User: Which surface of the target does this minibinder cover? The target is chemosensory protein 2 from Ostrinia furnacalis.

Target sequence: MKTIVALCALVAVALARPEDTYSTAFDSFNAQELVDNIRLLKNYGKCFLDQGPCTPEGSDFKKKIPEALKTDCGKCTPKQRELIKTVVHGFQSKLPDMWAELVKKHDPEGQYTESFDAFLNSK

Starting binder: NKIEDFKELAKILAPINPEAAEAATMTVEFIEEILEESGGGDDEEDEEFIEEVLTMELKVIIPIILQ

This is the structural model for those sequences.
């Protein structure tokens, strides 16, 4: 009896560890369609900078930026990691000045730059 | 027009699915603010932009409705 109870407790603790990831409500979003349209990408960038209105998924993305930067997307699902990489690479390629503003807003001291760059280039 | 259709969608959704209605409303506000800043909204480039955004956002909103 005690051995079975102890095993159930260990399994319950393992299963009770929350999957600490962001909501998947917007995972159907097509990041490639966004980055392929520079007018659209610019206006999403304004959303992220608090300089313009947001779409529903844009608002959700904006709320997650500070923590994702600090944790190298530690709470992101694999699909969300790909979405973020696609969007960031789009900004770096097509709107580098706006990317610089985003970095300045969220990481003005350059504290997370090296680790986040490693994340962006990972598989 | 397509923007007005989306506003009507938000009205229809409001009593049924408030989250989806808010999403539709945010989409309209996103488009209208961008068009107002550009000083236009009636040329072919603006119409293509409107259609692209609305089409993309329907793909976001439909899963919210169906969840």
């Amino acid at each position: 009896m005690k051995t079975i109870v102890a095993l159930c407790a260990l399994v319950a603790v393992a299963l009770a560890r929350p999957e600490d990831t962001y909501s998947t409500a917007f995972d159907s979003f097509n990041a490639q369609e966004l980055v392929d349209n520079i007018r659209l990408l610019k206006n999403y960038g304004k959303c992220f900078l608090d300089q313009g209105p947001c779409t529903p998924e844009g608002s959700d993305f904006k709320k997650k930026i500070p923590e994702a930067l600090k944790t190298d997307c530690g709470k992101c699902t694999p699909k969300q990691r790909e979405l973020i990489k696609t969007v960031v690479h789009g900004f770096q390629s097509k709107l580098p000045d706006m990317w610089a503003e985003l970095v300045k807003k969220h990481d003005p001291e350059g504290q997370y730059t090296e680790s986040f760059d490693a994340f962006l280039n990972s598989k | 027009n397509k923007i007005e259709d989306f506003k009507e969608l938000a009205k229809i959704l409001a009593p049924i699915n408030p989250e989806a209605a808010e999403a539709a409303t945010m989409t309209v506000e996103f488009i209208e603010e961008i068009l107002e800043e550009s000083g236009g909204g009636d040329d072919e480039e603006d119409e293509e932009f409107i259609e692209e955004v609305l089409t993309m956002e329907l793909k976001v909103i439909i899963p919210i409705i169906l969840q």

Reply: It covers a patch of helices and loops. The binder's second and third helices lie across target F26, F29, L40, Y44 and the P53 to P56 stretch, with charged residues such as R39 and K46 nearby. All structures and binding effects here are computed, and none is a laboratory measurement.

User: Each step makes replacements in the template, the best binder so far. What do M26Q and E29D do?

Reply: Binder M26 rests on target P56, and E29 grazes target P53. The pair ranks about level, so the template stays. Q26 hydrogen-bonds to target S59 and the backbone of C54 and T55, while D29 has no steady partner. The new bonds may only repay the cost of shedding water.

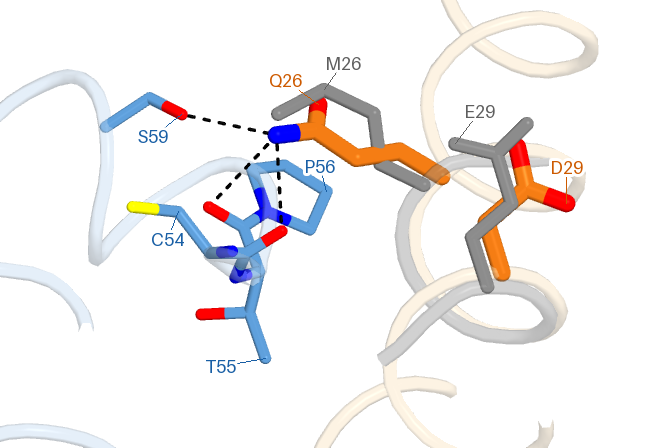
M26Q and E29D by target C54, T55, P56 and S59, with old side chains gray, new ones orange and target residues blue. These views use one predicted model apiece and draw its polar contacts as dashes; some don't hold up in repeat predictions, and the text doesn't count them.

User: What about T27M, F30I, E52T and E57R?

Reply: Binder T27 brushes target P56, and F30 sits among target L40, N43, Y44 and P53 to T55. Binder E52 hydrogen-bonds to target N37. Binder E57 hydrogen-bonds to target Y44 and touches T55, close to the target's own E57. This step ranks far worse, and no reliable complex emerges. Losing the well-surrounded ring is a plausible cause, though the replacements cannot be separated.

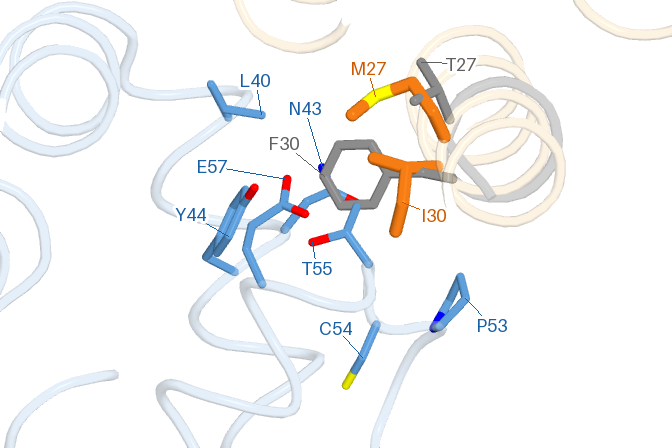
F30I and T27M with target L40, N43, Y44 and P53 to T55.

User: And K2R with E52L?

Reply: Binder K2 has no lasting target contact, and E52 bonds to target N37. Predicted affinity rises, and this becomes the template. R2 stays off the interface, while L52 lies against target N37 and L40. Binder M56 also gains target E33, and K59 a backbone hydrogen bond with target S28. Leucine probably suits the greasy L40 better than a carboxylate does.

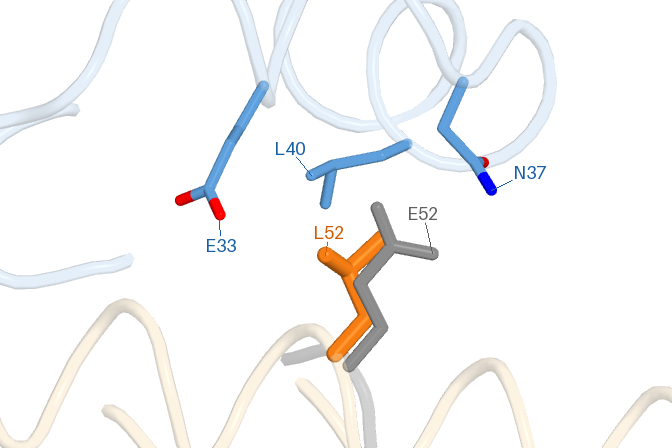
E52L near target E33, N37 and L40.

User: How do K59S and I64Y fare?

Reply: Binder K59 has that bond with target S28, and I64 skims target F26. The pair is predicted to impair binding. Y64 reaches target A25, but S59 holds nothing and binder V60 leaves target F26, so this end of the helix may sit less snugly.

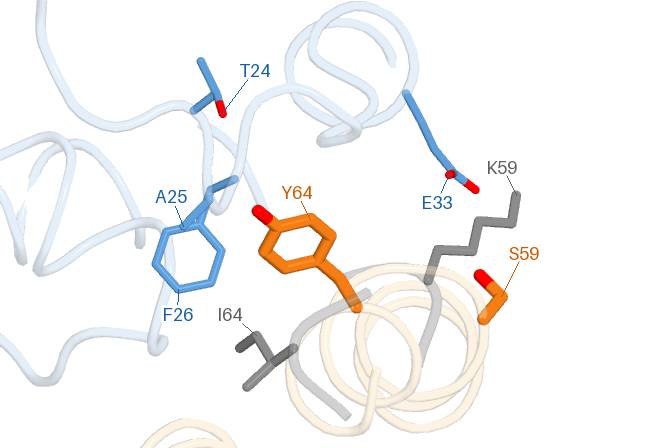
I64Y and K59S beside target T24, A25, F26 and E33.

User: What happens with F30W and F49L?

Reply: Binder F30 occupies the site between target L40, Y44 and P53, and F49 covers target R39 and L40. The result is a predicted loss. W30 keeps the same neighbours and adds a hydrogen bond to the target's P53 backbone. However, L49 loses target R39, and binder M56 loses target L40. Either a bulkier ring at 30 or thinner cover at 49 could be responsible.

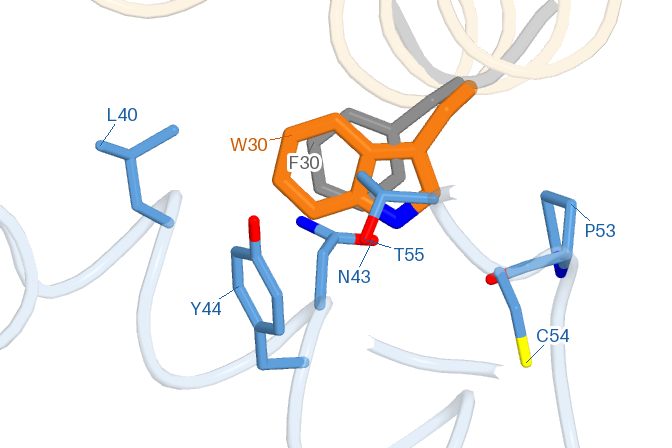
F30W among target L40, N43, Y44 and P53 to T55, with the old binder laid onto the new pose.

User: And F30K with E57V?

Reply: Both binder F30 and E57 contact target Y44 and T55. Predicted affinity falls steeply, and the binder's placement becomes uncertain. Lysine would bring charge into a largely nonpolar site, and valine cannot hydrogen-bond to Y44, so both may contribute.

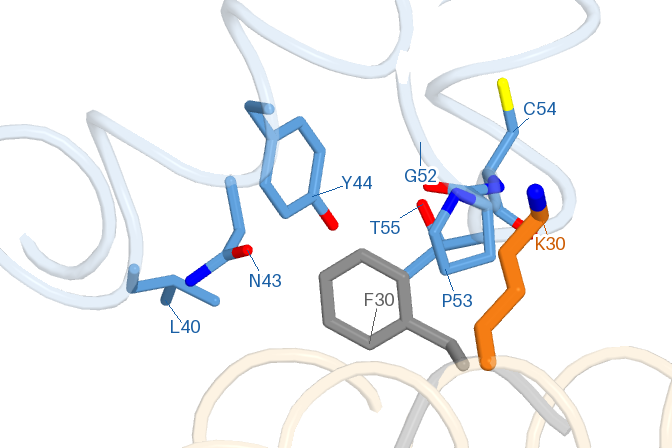
F30K near target L40, Y44 and P53, with the variant laid onto the earlier design's pose.

User: What do D46N and I64E do?

Reply: Binder D46 forms a salt bridge with target R39, and I64 lightly touches target F26. The step ranks worse. N46 offers R39 only a neutral hydrogen bond, E64 finds no partner, and binder K59 loses its bond with target S28. The missing charge pair is one likely cost.

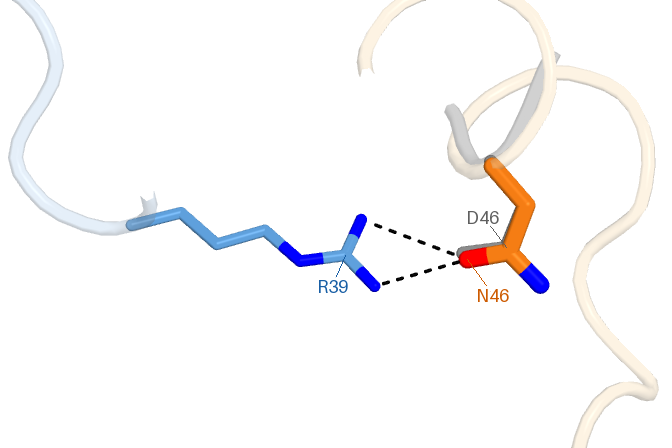
D46N at target R39, with the old binder laid onto the new pose.

User: How about E33D, F49A, L52M and E57D?

Reply: Binder E33 touches target P53, F49 and L52 share target L40, and binder E57 bonds to target Y44. Together the replacements are predicted to impair binding. D33 gains a salt bridge with target K46, and M52 adds target E33. But A49 hardly reaches the target, and D57 loses Y44 while staying near the target's like-charged E57. Those losses apparently outweigh the additions.

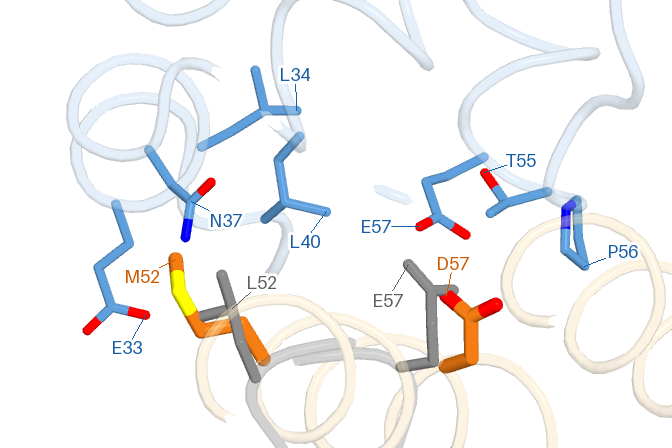
E57D and L52M with target E33, N37, L40, T55 and E57.

User: And I34V, L52N, E57N and P63N?

Reply: Binder I34 meets target N43, L52 covers target N37 and L40, E57 bonds to target Y44, and P63 grazes target S28. Predicted affinity falls. V34 keeps its contact, N57 bonds to target E57 instead of Y44, and N63 bonds to the target's A25 backbone. N52 makes only faint contact, and binder F30 and M56 both leave target L40, which suggests that poorer cover of that leucine matters.

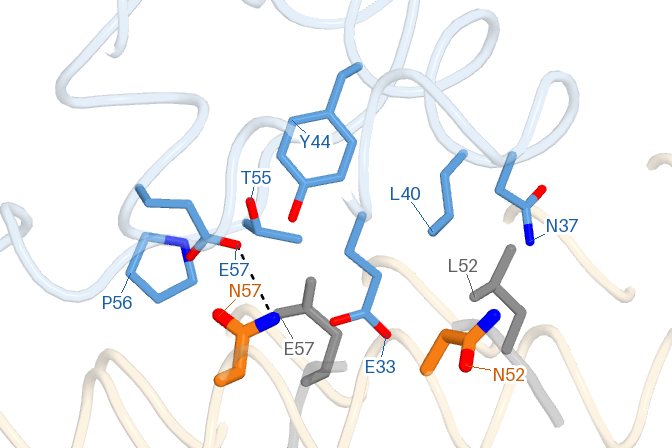
E57N and L52N near target N37, L40, Y44 and E57.

User: What about D43S with P63N?

Reply: Binder D43 lies in a loop without a steady target partner, and P63 just brushes target S28. This is a predicted gain, and both replacements enter the template. S43 remains free. N63 bonds to the target's A25 backbone and rests on S28, although binder K59 loses its bond there. Asparagine can donate hydrogen bonds where proline cannot, a benefit the previous step may have masked.

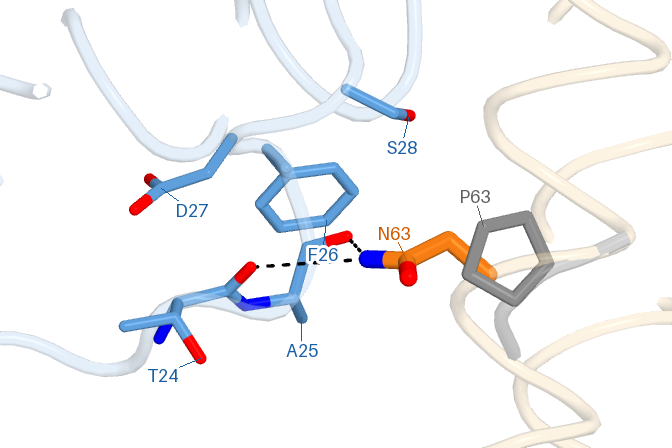
P63N beside target T24 to S28.

User: How do D46Y and F49K fare?

Reply: Binder D46 pairs with target R39, and F49 lies over target R39 and L40. The step ranks far worse. The binder shifts, with Y46 bonding to R39 and K49 touching target N37. Binder L52 loses target N37 and L40, and F30 loses target P53. Removing a negative charge and adding a positive one near an arginine probably unsettles the interface.

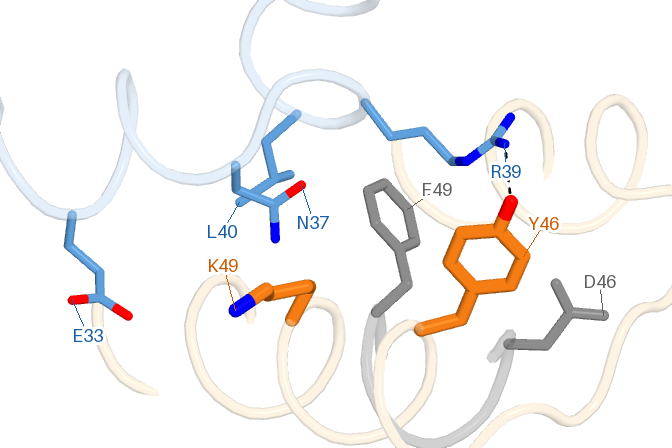
F49K and D46Y with target E33, N37, R39 and L40.

User: And E45D with E57N?

Reply: Binder E45 skims target R39, while binder E57 contacts target Y44 and T55. The outcome is a predicted loss. D45 gains a salt bridge with R39, but N57 keeps only T55. The bond to Y44 may be worth more than relief from the nearby like charge.

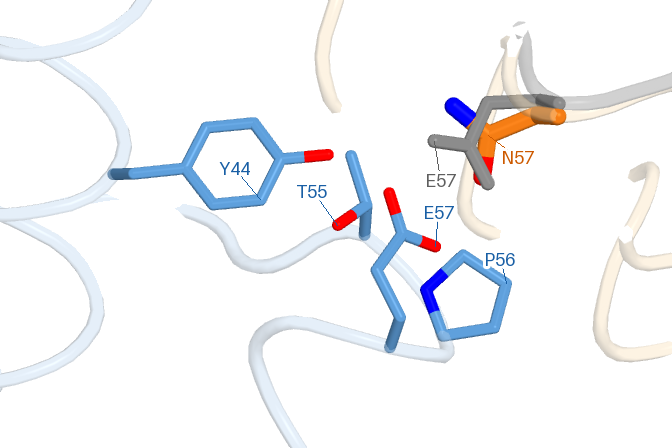
E57N by target Y44, T55, P56 and E57.

User: What do D5N, A23M, V60L and I65L do?

Reply: Binder D5 and I65 have no stable target contacts, A23 touches target P56, and V60 touches target F26. The set is predicted to improve binding and becomes the template. M23 spans target F26 and P56, L60 reaches target S28, F29 and E57, and binder I64 settles on target A25. N5 and L65 stay free. The longer nonpolar side chains at 23 and 60 probably fill space, though neither is tested alone.

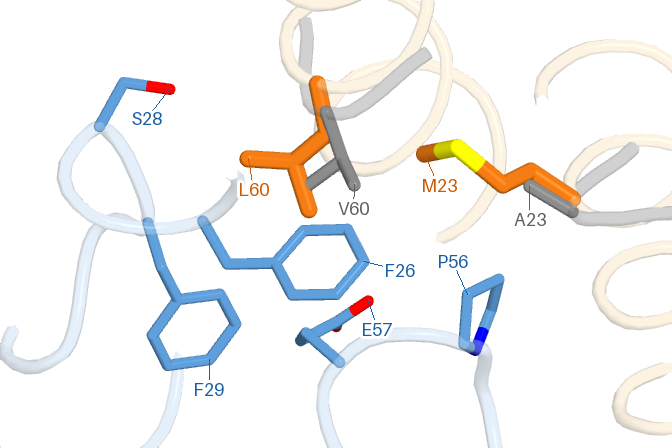
V60L and A23M among target F26, S28, F29, P56 and E57.

User: What happens with D46Q and L60Q?

Reply: Binder D46 bridges to target R39, and L60 lies against target S28, F29 and E57. The pair ranks worse. Q46 hydrogen-bonds to R39, and Q60 bonds to S28 while still touching F29, but binder E57 loses its bond to target Y44. Neutral amides seem poor substitutes for a charge pair and nonpolar packing.

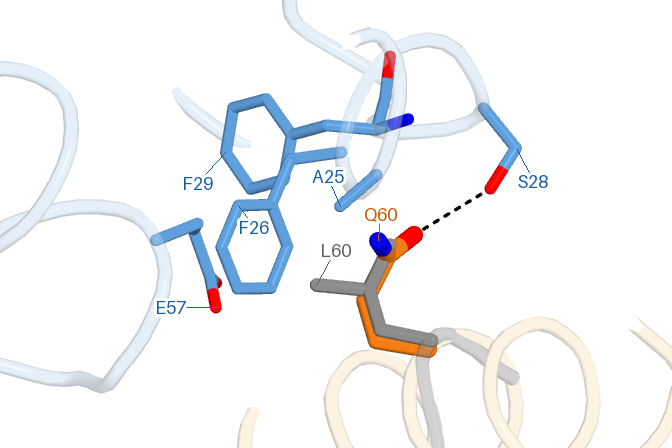
L60Q near target F26, S28, F29 and E57.

User: And F49L with E57R?

Reply: Binder F49 covers target R39 and L40, and binder E57 bonds to target Y44. Predicted affinity falls sharply. Yet L49 keeps both neighbours, and R57 bonds to Y44 and forms a salt bridge with target E57. These local contacts do not explain the drop. A wider disturbance might, since binder M23, F30 and L52 lose target F26, P53 and N37, respectively.

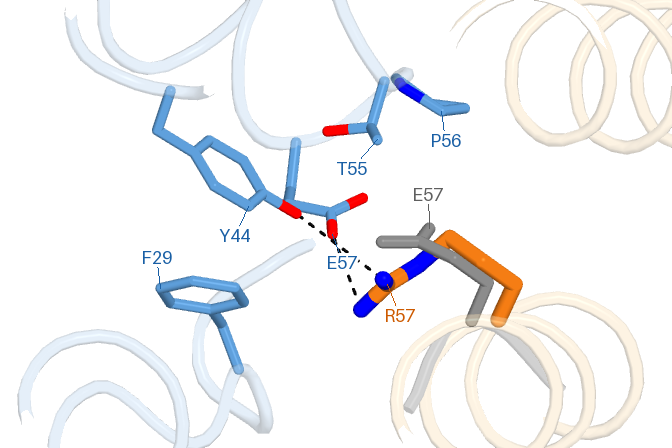
E57R with target F29, Y44, T55 and E57.

User: How about E57P and L60A?

Reply: Binder E57 contacts target Y44 and T55, and L60 contacts target S28, F29 and E57. The predicted loss is large. P57 merely grazes target E57, and A60 touches only target F26. Proline gives up the bond to Y44 and may distort the helix, while alanine leaves F29 less covered.

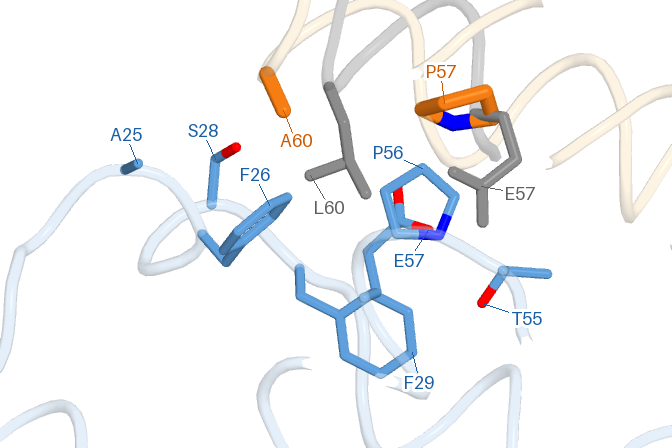
L60A and E57P beside target F26, S28, F29, T55 and E57.

User: And I34L with E57P?

Reply: Binder I34 rests on target N43, and binder E57 bonds to target Y44. This ranks far worse. The binder moves, bringing L34 against target R39, L40 and N43, while P57 makes almost no contact. Binder F30 loses target P53, and F49 loses target L40. Proline, shared with the previous step, is the likelier culprit.

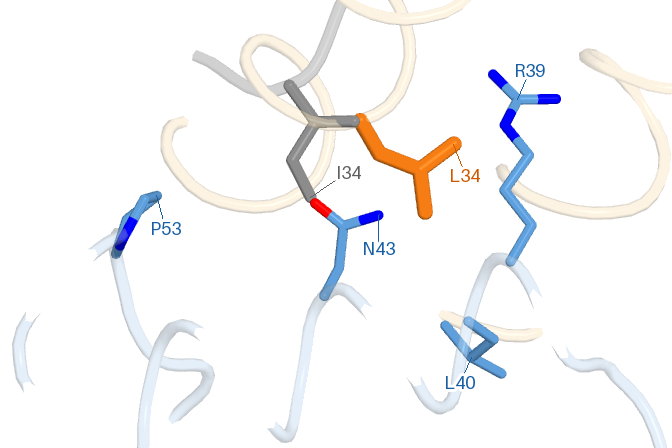
I34L near target R39, L40, N43 and P53.

User: What do E37I, E45D, L52F and Q67M do?

Reply: Binder E37 forms a salt bridge with target K46, and L52 lies on target E33, N37 and L40. Binder E45 brushes target R39, and Q67 brushes target T24 and A25. Predicted affinity falls. F52 keeps the same neighbours, D45 makes a backbone hydrogen bond with R39, and M67 rests on A25. I37 has no partner, however, and binder M56 loses target E33. The broken salt bridge is a plausible cause.

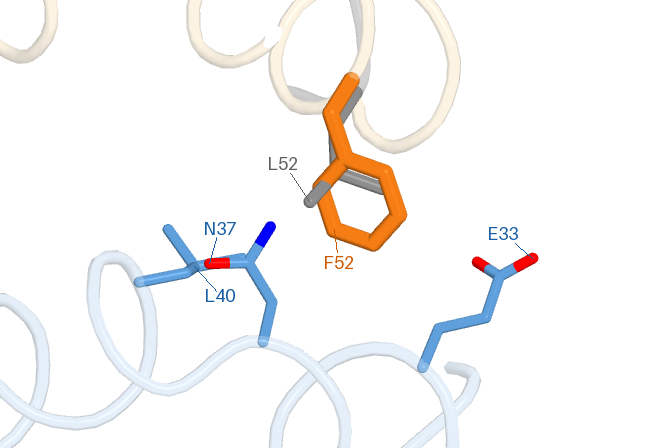
L52F with target E33, N37 and L40.

User: Which design is best overall?

Reply: It is the template carrying K2R, D5N, A23M, D43S, E52L, V60L, P63N and I65L. It ranks far better than the start, and its predicted interface is confident.

Final binder: NRIENFKELAKILAPINPEAAEMATMTVEFIEEILEESGGGDSEEDEEFIELVLTMELKLIINILLQ

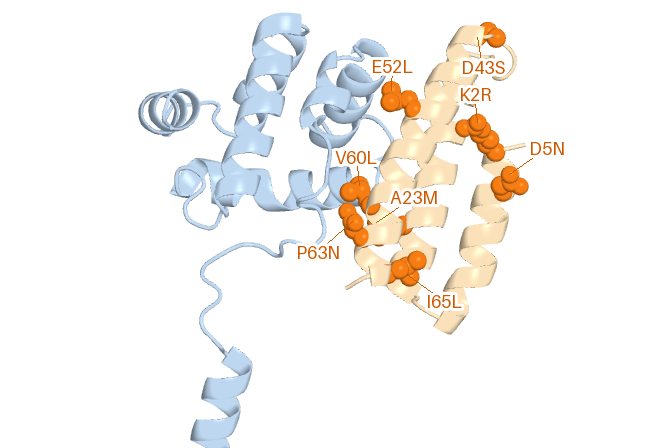
The whole final complex, with the target pale blue, the binder pale orange and side chains that differ from the start as orange spheres.

User: So what does this target want from a binder?

Reply: The predictions favor a nonpolar centre, with binder F30 between target L40, Y44 and P53, and F49, L52 and M56 around target L40. They favor long nonpolar side chains at binder 23 and 60, against target F26, P56 and F29, and asparagine at 63 near target S28.

Around that centre they favor acids: binder D46 for target R39, E37 for target K46, and E57 for target Y44, despite the like charge nearby. They disfavor lysine at binder 30 or 49, proline or arginine at 57, smaller side chains at 49 or 60, and polar contacts gained at the expense of packing. Every step combines replacements, so each single-position preference remains an inference.